Fitting a helical minibinder to a bacterial ester cyclase

A methionine marks the centre of the site considered here, on an ester cyclase from bacteria. It stands at the start of a helix, offering a partner both a greasy side chain and a stretch of accessible backbone. The partner is a minibinder of 66 residues built around two helices. Every structure and every shift in binding described below comes from computation, and none has been checked by measurement.

Target sequence: MTGERNKQIVARFYEQAINDRDLEAVDRYLSEGFVHNGEPRGRAGQRAAIALFLDAFPDLGHTIAFSLAEDDLVAARQGWEGTHAGSFLGVAPTGKRVSFTSTAVLRIEAGQIAEVWDEADMLSVLAQVGALKLGGGSGGKA

Starting binder: MTPELKYEIILILAQNLHKIPPRYIDHDDYMEALDFMEDLYEKNKDNFTDAQKERLEAIFEALRRQ

Predicted complex (target, then binder):
Amino acid sequence: MTGERNKQIVARFYEQAINDRDLEAVDRYLSEGFVHNGEPRGRAGQRAAIALFLDAFPDLGHTIAFSLAEDDLVAARQGWEGTHAGSFLGVAPTGKRVSFTSTAVLRIEAGQIAEVWDEADMLSVLAQVGALKLGGGSGGKA
Amino acid sequence: MTPELKYEIILILAQNLHKIPPRYIDHDDYMEALDFMEDLYEKNKDNFTDAQKERLEAIFEALRRQ
Repeated sequence: MTGERNKQIVARFYEQAINDRDLEAVDRYLSEGFVHNGEPRGRAGQRAAIALFLDAFPDLGHTIAFSLAEDDLVAARQGWEGTHAGSFLGVAPTGKRVSFTSTAVLRIEAGQIAEVWDEADMLSVLAQVGALKLGGGSGGKA
Repeated sequence: MTPELKYEIILILAQNLHKIPPRYIDHDDYMEALDFMEDLYEKNKDNFTDAQKERLEAIFEALRRQ
């Protein structure tokens, strides 16, 4: 019951903030002192992070493949997709579609997301837009 | 982009590179990815704390020894 509520909080945050492009979701779902990977980011910092990705990928979409909950934690396996239509990490827009994944563990406190530990495949994004090469694009050939 | 976000993105990229098994990336591509990260670091490091710089430089040194 508490776990299902916590999973819904996480899912609603990403749906509103990313898929609906509603950055006010940051104020609704994140605690004021929000921490990302051990760094105090706050609401303003998270809003800036989301804006950075939406500027680079204006059609960015998010899905949750599955989630698990225990106590005050939610673990989520996430998918992302979008078109590289703005500057990203100094790379000029290429028009290429990207698809990548992340895994996050989120801690819920007083009905809000207080902290996230996030691992995302960002190097793959750079490879997909052509800024880097990663092993010729075919795993397991050895 | 805030200094904190830049620092965190560089950390994520370094973690991504570290996790690629050697058989899936040749040495030149590995070094090119590492050079990209170090260039991004160098362009932004004046905005990082001393602790953040020390951590990233140690990580880059370790990745170059692989």

In the starting model, the binder's Ile12 and Leu13 rest on that methionine, Met122, while its Asn16 hydrogen-bonds to the target backbone at Ala120, Met122 and Leu123. Along the same helix, Glu8 and Lys19 form salt bridges with the target's Arg41 and Glu119. The second helix lays Phe36 against the target's Leu126 and Leu132. Each design is made from the running best, initially this sequence, and compared with it. All swaps are in the binder.

Binding-wise, the first design, I9R/N16L/A33S, is predicted to be severely impaired. It has no reliable bound pose, so only the old contacts can guide interpretation. Ile9 and Ala33 lie against the target's Leu89 and Leu132, where charged or polar replacements are poorly suited, and leucine cannot make the side-chain hydrogen bonds of Asn16. Any of these could be responsible.

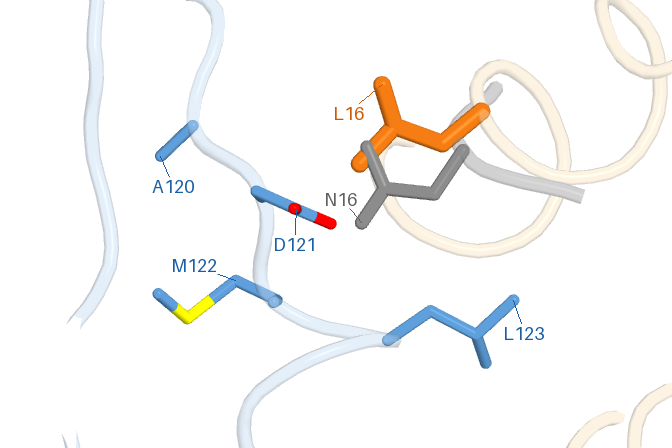
N16L laid onto the earlier pose by the target's Ala120 to Leu123, with the old side chain gray, the new one orange and target residues blue. In every panel, a dashed line is a polar contact in that particular model; the text follows the consensus of the predictions, so the two can differ.

Computed for N16W/D29K: much weaker binding to the target. No dependable pose emerges. Tryptophan is probably too bulky for the place Asn16 occupies against the target backbone, while Lys29 puts a positive charge where the binder's aspartate lay against the target's Lys133.

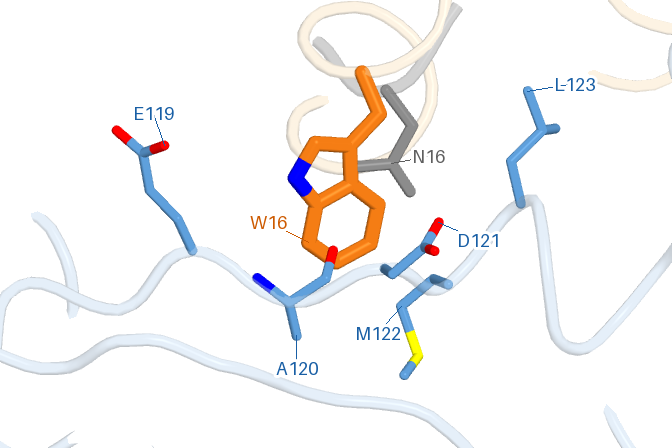
N16W overlaid on the earlier pose, beside target residues Glu119 to Leu123.

In silico, Y7Q/F36W should sharply lower affinity for the target. The binder cannot be placed with confidence. Its Tyr7 only grazes the target's Glu39, whereas Phe36 sits on Leu126 and Leu132. The larger indole may not fit there, though an effect of losing the tyrosine cannot be excluded.

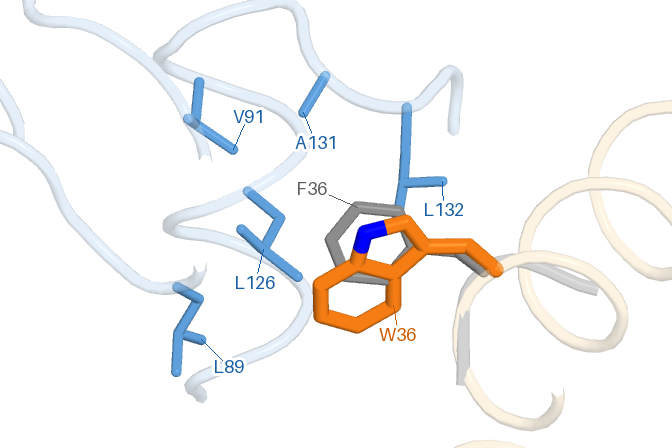
F36W overlaid on the earlier pose, among the target's Leu89, Val91, Leu126, Ala131 and Leu132.

Binding-wise, the L5G/E8L variant is modelled as heavily impaired. Its position on the target is unresolved. Glycine removes the side chain that covered the target's Ala49 and Leu52, and it tends to destabilize helices. Leucine at position 8 can keep neither the hydrogen bond to the target's His36 nor the salt bridge to Arg41.

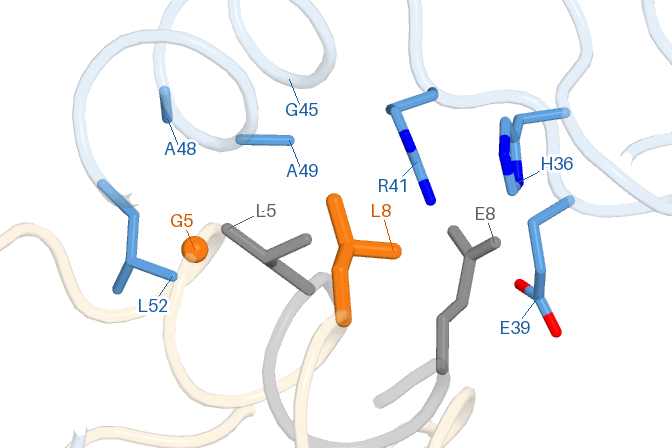
E8L and L5G with the target's His36, Glu39, Arg41, Ala49 and Leu52.

Computed for T2S/N16Q: weaker binding to the target. The binder's Gln16 still hydrogen-bonds to the backbone of Ala120, Met122 and Leu123, but it no longer lies against Asp121, and the neighbouring binder residue Leu17 loses touch with Leu123. Position 2 makes no lasting contact in either form. A plausible reading is that glutamine has the right amide on too long a stalk, disturbing the packing beside it.

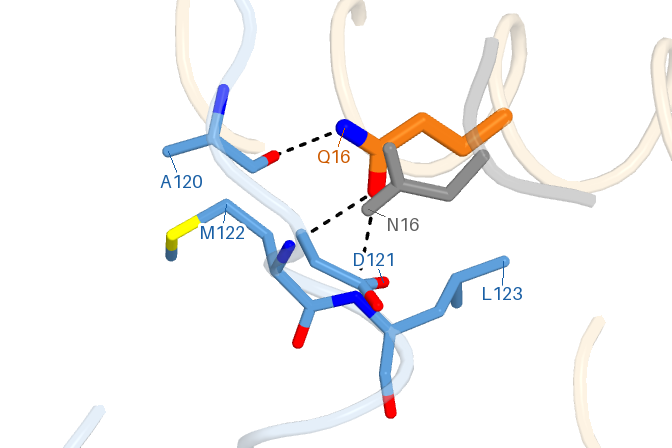
N16Q next to the target's Ala120, Asp121, Met122 and Leu123.

In silico, L5V/Y7L/E8L should reduce affinity substantially. Again there is no trustworthy pose. Valine offers less reach than Leu5 toward the target's Ala49 and Leu52, and the binder gives up Tyr7's glancing contact with Glu39. The recurring E8L casts suspicion on the loss of the carboxylate beside His36 and Arg41, but both designs containing it also change Leu5.

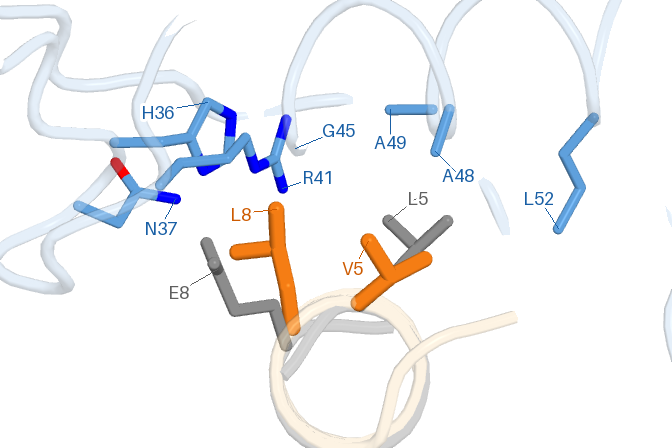
E8L and L5V overlaid on the earlier pose, near the target's His36, Arg41, Ala49 and Leu52.

For binding, E8A/F36W is predicted to be greatly impaired. No convincing complex forms in the model. Alanine, like leucine, cannot pair with the target's Arg41, and tryptophan again enlarges the ring facing Leu126 and Leu132. Both positions have figured in earlier losses, so their effects cannot be separated.

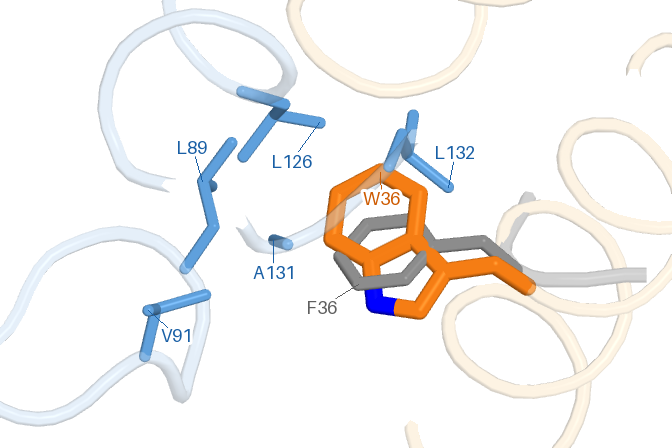
F36W overlaid on the earlier pose, with the target's Leu126, Ala131 and Leu132 nearby.

Computed for N16R/Y24F/D29K: far weaker binding. The pose is uncertain. Arginine replaces the compact amide at the target backbone with a long, charged group, and Lys29 again risks repulsion from the target's Lys133. Y24F looks milder, removing a hydroxyl from a residue that only brushes the target's tail around Leu134 and Gly135.

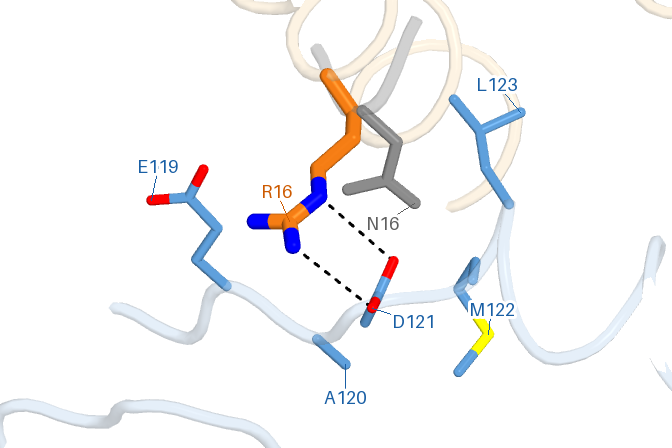
N16R alongside target residues Glu119 to Leu123.

In silico, I9F/M37I should raise affinity for the target. Where Ile9 reached only the target's Leu89, Phe9 also meets Leu52 and Phe53, and the binder's Leu5 shifts from Leu52 to Ala48. Ile37 has only a faint contact with Leu123, on which the methionine had rested. The gain probably comes from the ring filling a hydrophobic hollow, although the swaps are not tested apart. Both are carried into the new running best.

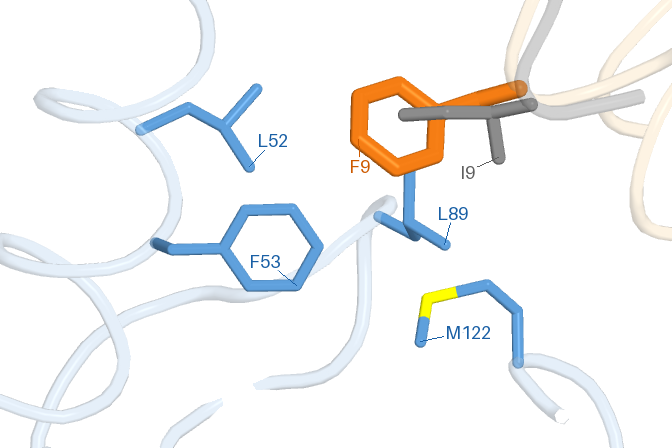
I9F among the target's Leu52, Phe53, Leu89 and Met122.

Binding-wise, the A33I/F36V variant is expected to be badly impaired. It yields no credible pose. In the running best, Phe36 spans the target's Leu126, Ala131 and Leu132, a surface that valine is probably too small to cover. Isoleucine may meanwhile crowd Leu132, which Ala33 already touches, and both newcomers are beta-branched residues less suited to a helix.

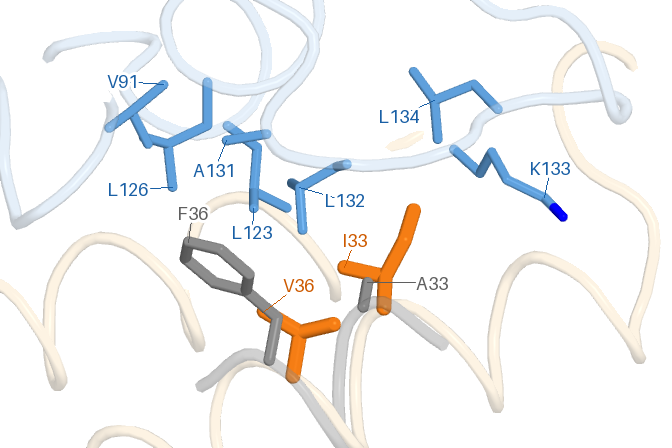
F36V and A33I with the target's Leu123, Leu126, Ala131 and Leu132.

Computed for E4Q/I12T/K43E: tighter binding to the target. Glu4 had no stable partner, but the neutral Gln4 hydrogen-bonds to the target's Glu39, which may be where the benefit lies. Thr12 keeps isoleucine's contact with Met122, and position 43 remains off the interface. The binder's Glu8 now sits close to the like-charged Glu39, a possible cost that does not cancel the gain. The running best takes all three swaps.

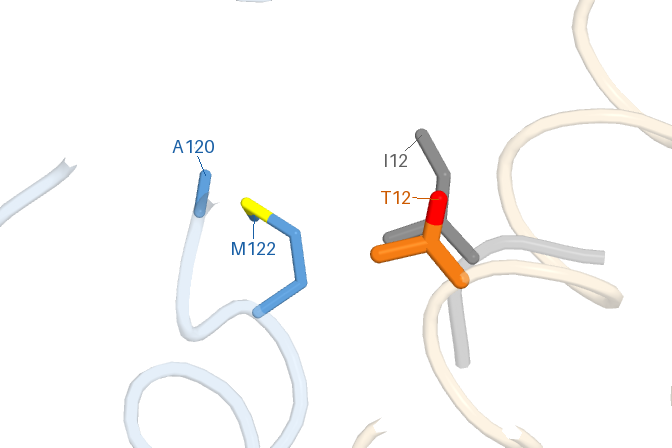
I12T beside the target's Ala120 and Met122.

In silico, Q4K/F9I/I37M should lower affinity for the target. Lys4 trades the hydrogen bond to the target's Glu39 for one to the backbone of Pro40. Ile9 keeps Leu89 but gives up Leu52 and Phe53, while the binder's Leu5 returns to Leu52 and Met37 scarcely reaches Leu123. The loss comes even though Glu8 is no longer close to Glu39 in charge terms. This supports the value of Phe9 without isolating it.

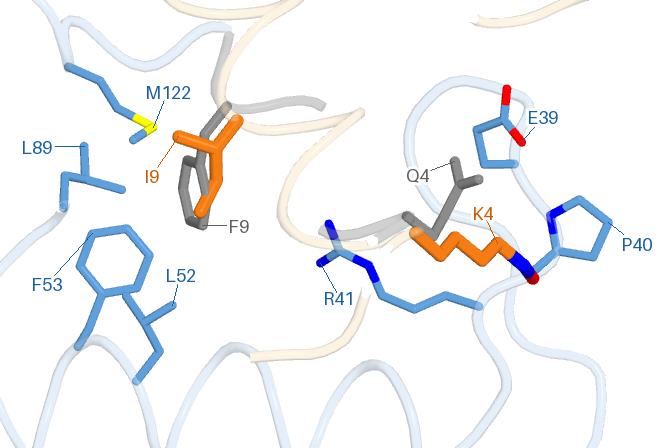
F9I and Q4K with the target's Glu39, Pro40, Leu52, Phe53 and Leu89.

Binding-wise, N16L/D29H/F36H is predicted to be strongly impaired. The model settles on no firm pose. Leucine again forfeits Asn16's hydrogen bonds to the target backbone, and His29 removes the negative charge next to Lys133. At binder position 36, a smaller, more polar ring faces the target's Leu126, Ala131 and Leu132. Each change could plausibly contribute.

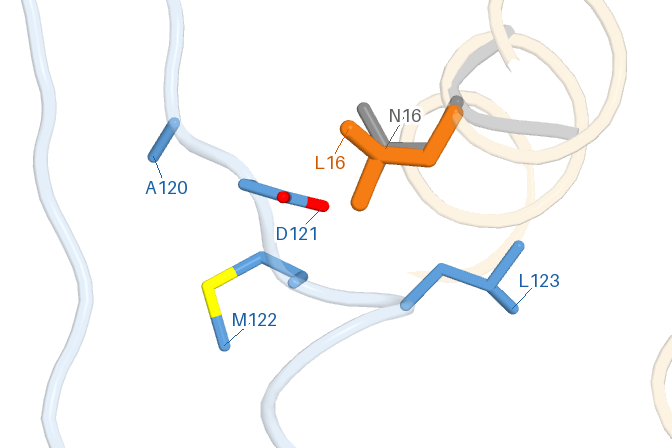
N16L overlaid on the earlier pose, against target residues Ala120 to Leu123.

Computed for D35A/E42D: essentially unaltered binding. Both positions lie on the binder's second helix and have no persistent contact with the target before or after, which fits the lack of effect. Neither swap is kept.

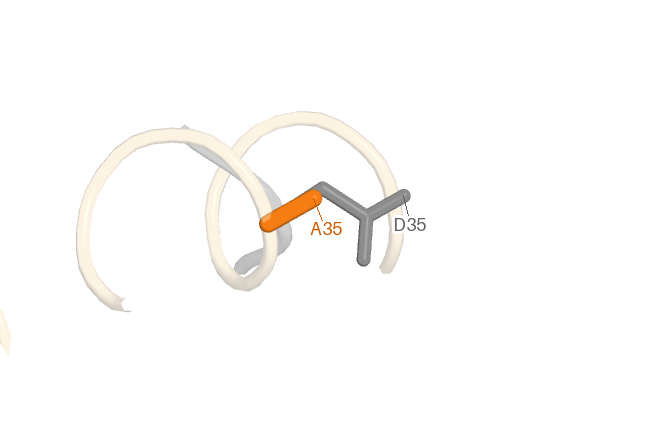
D35A, with no target residue near enough to be drawn.

In silico, Y24D/D26P/Q66R should increase affinity. Asp24 surrenders the contact that tyrosine was making with the target's Ala142, but Pro26 settles against Gly135, and the binder's Asp29 gains a hydrogen bond to that glycine's backbone. Position 66 stays clear of the target. Proline may stiffen the loop between the helices in a shape that suits the target's tail, though the swaps share the credit. This design becomes the running best.

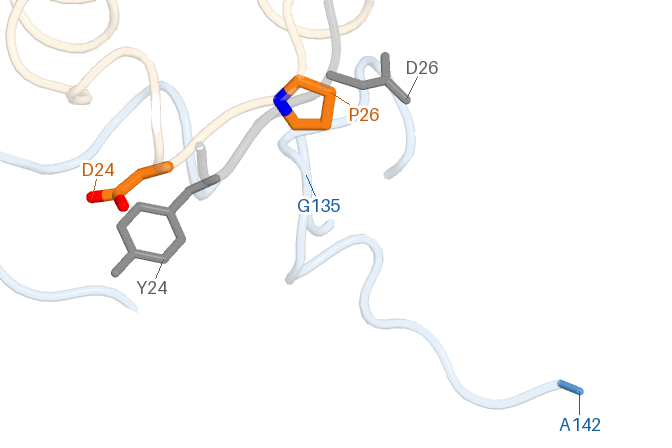
Y24D and D26P with the target's Gly135 and Ala142.

Binding-wise, the H18N/N44Y variant is modelled as about unchanged. Position 18 has no regular partner either way, and Tyr44 merely skims the target's Leu89 and Gly90. So light a touch apparently adds little, and the running best stands.

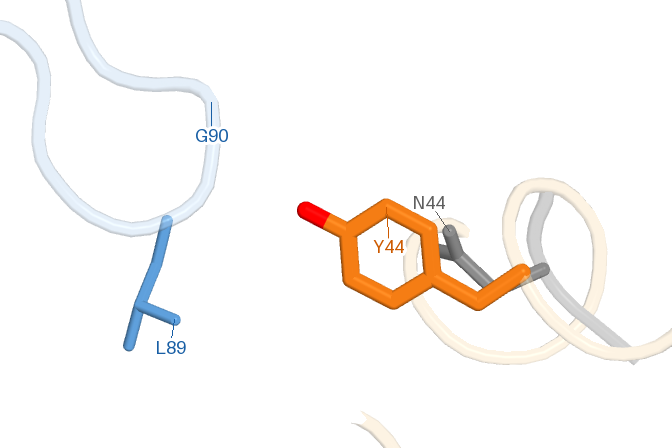
N44Y near the target's Leu89 and Gly90.

Computed for H18N/D39N: much the same binding as before. Neither binder position engages the target. The hydrogen bond from Asp29 to the target's Gly135 disappears without an evident penalty, which suggests that it is not decisive by itself. The swaps are not retained.

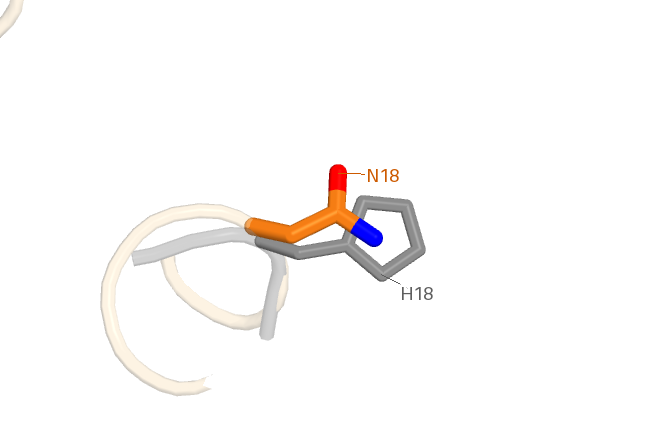
H18N, with no target residue within drawing range.

In silico, T2S/D39N/N47G should not appreciably alter affinity. None of these binder positions holds a contact before or after, and the running best stays. The tolerance of T2S here also points to N16Q as the likelier cause of the earlier loss from T2S/N16Q, although the surrounding sequence differs.

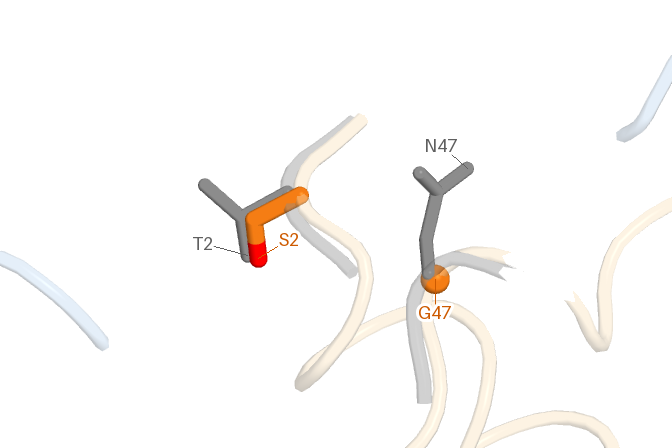
T2S and N47G, with no target residue close enough to appear.

The best design overall is therefore the one reached with Y24D/D26P/Q66R, which also carries I9F/M37I and E4Q/I12T/K43E. It is predicted to bind far better than the starting sequence, with a confidently modelled interface.

Final binder: MTPQLKYEFILTLAQNLHKIPPRDIPHDDYMEALDFIEDLYEENKDNFTDAQKERLEAIFEALRRR

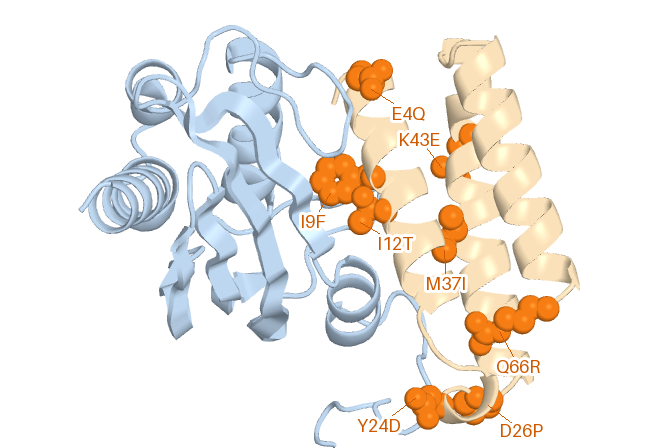
The whole final complex, with the target pale blue, the binder pale orange and side chains that differ from the start as orange spheres.

The predictions favor a binder that combines well-fitted hydrophobic side chains with a few precisely placed polar ones. Binder position 16 is best served by asparagine, a short amide that meets the target backbone from Ala120 to Leu123. Around it, Thr12, Leu13 and Leu17 cover the surface formed by the target's Met122, Leu123 and Leu126. Phenylalanine is favored at position 9, against Leu52, Phe53 and Leu89, and at position 36, against Leu126, Ala131 and Leu132, while Leu5 covers Ala48 and Ala49. Toward the edges, the favored arrangement sets the binder's Gln4 by Glu39, Glu8 by Arg41, Lys19 by Glu119, Pro26 on Gly135 and Asp29 by Lys133.

The predictions disfavor designs that lengthen Asn16 or make it hydrophobic, replace Phe36 with something larger, smaller or more polar, shrink Leu5, or remove the acids at positions 8 and 29. These preferences are inferred from swaps made in groups, so each is less certain than the overall pattern. Changes confined to positions with little or no target contact leave predicted binding about where it was.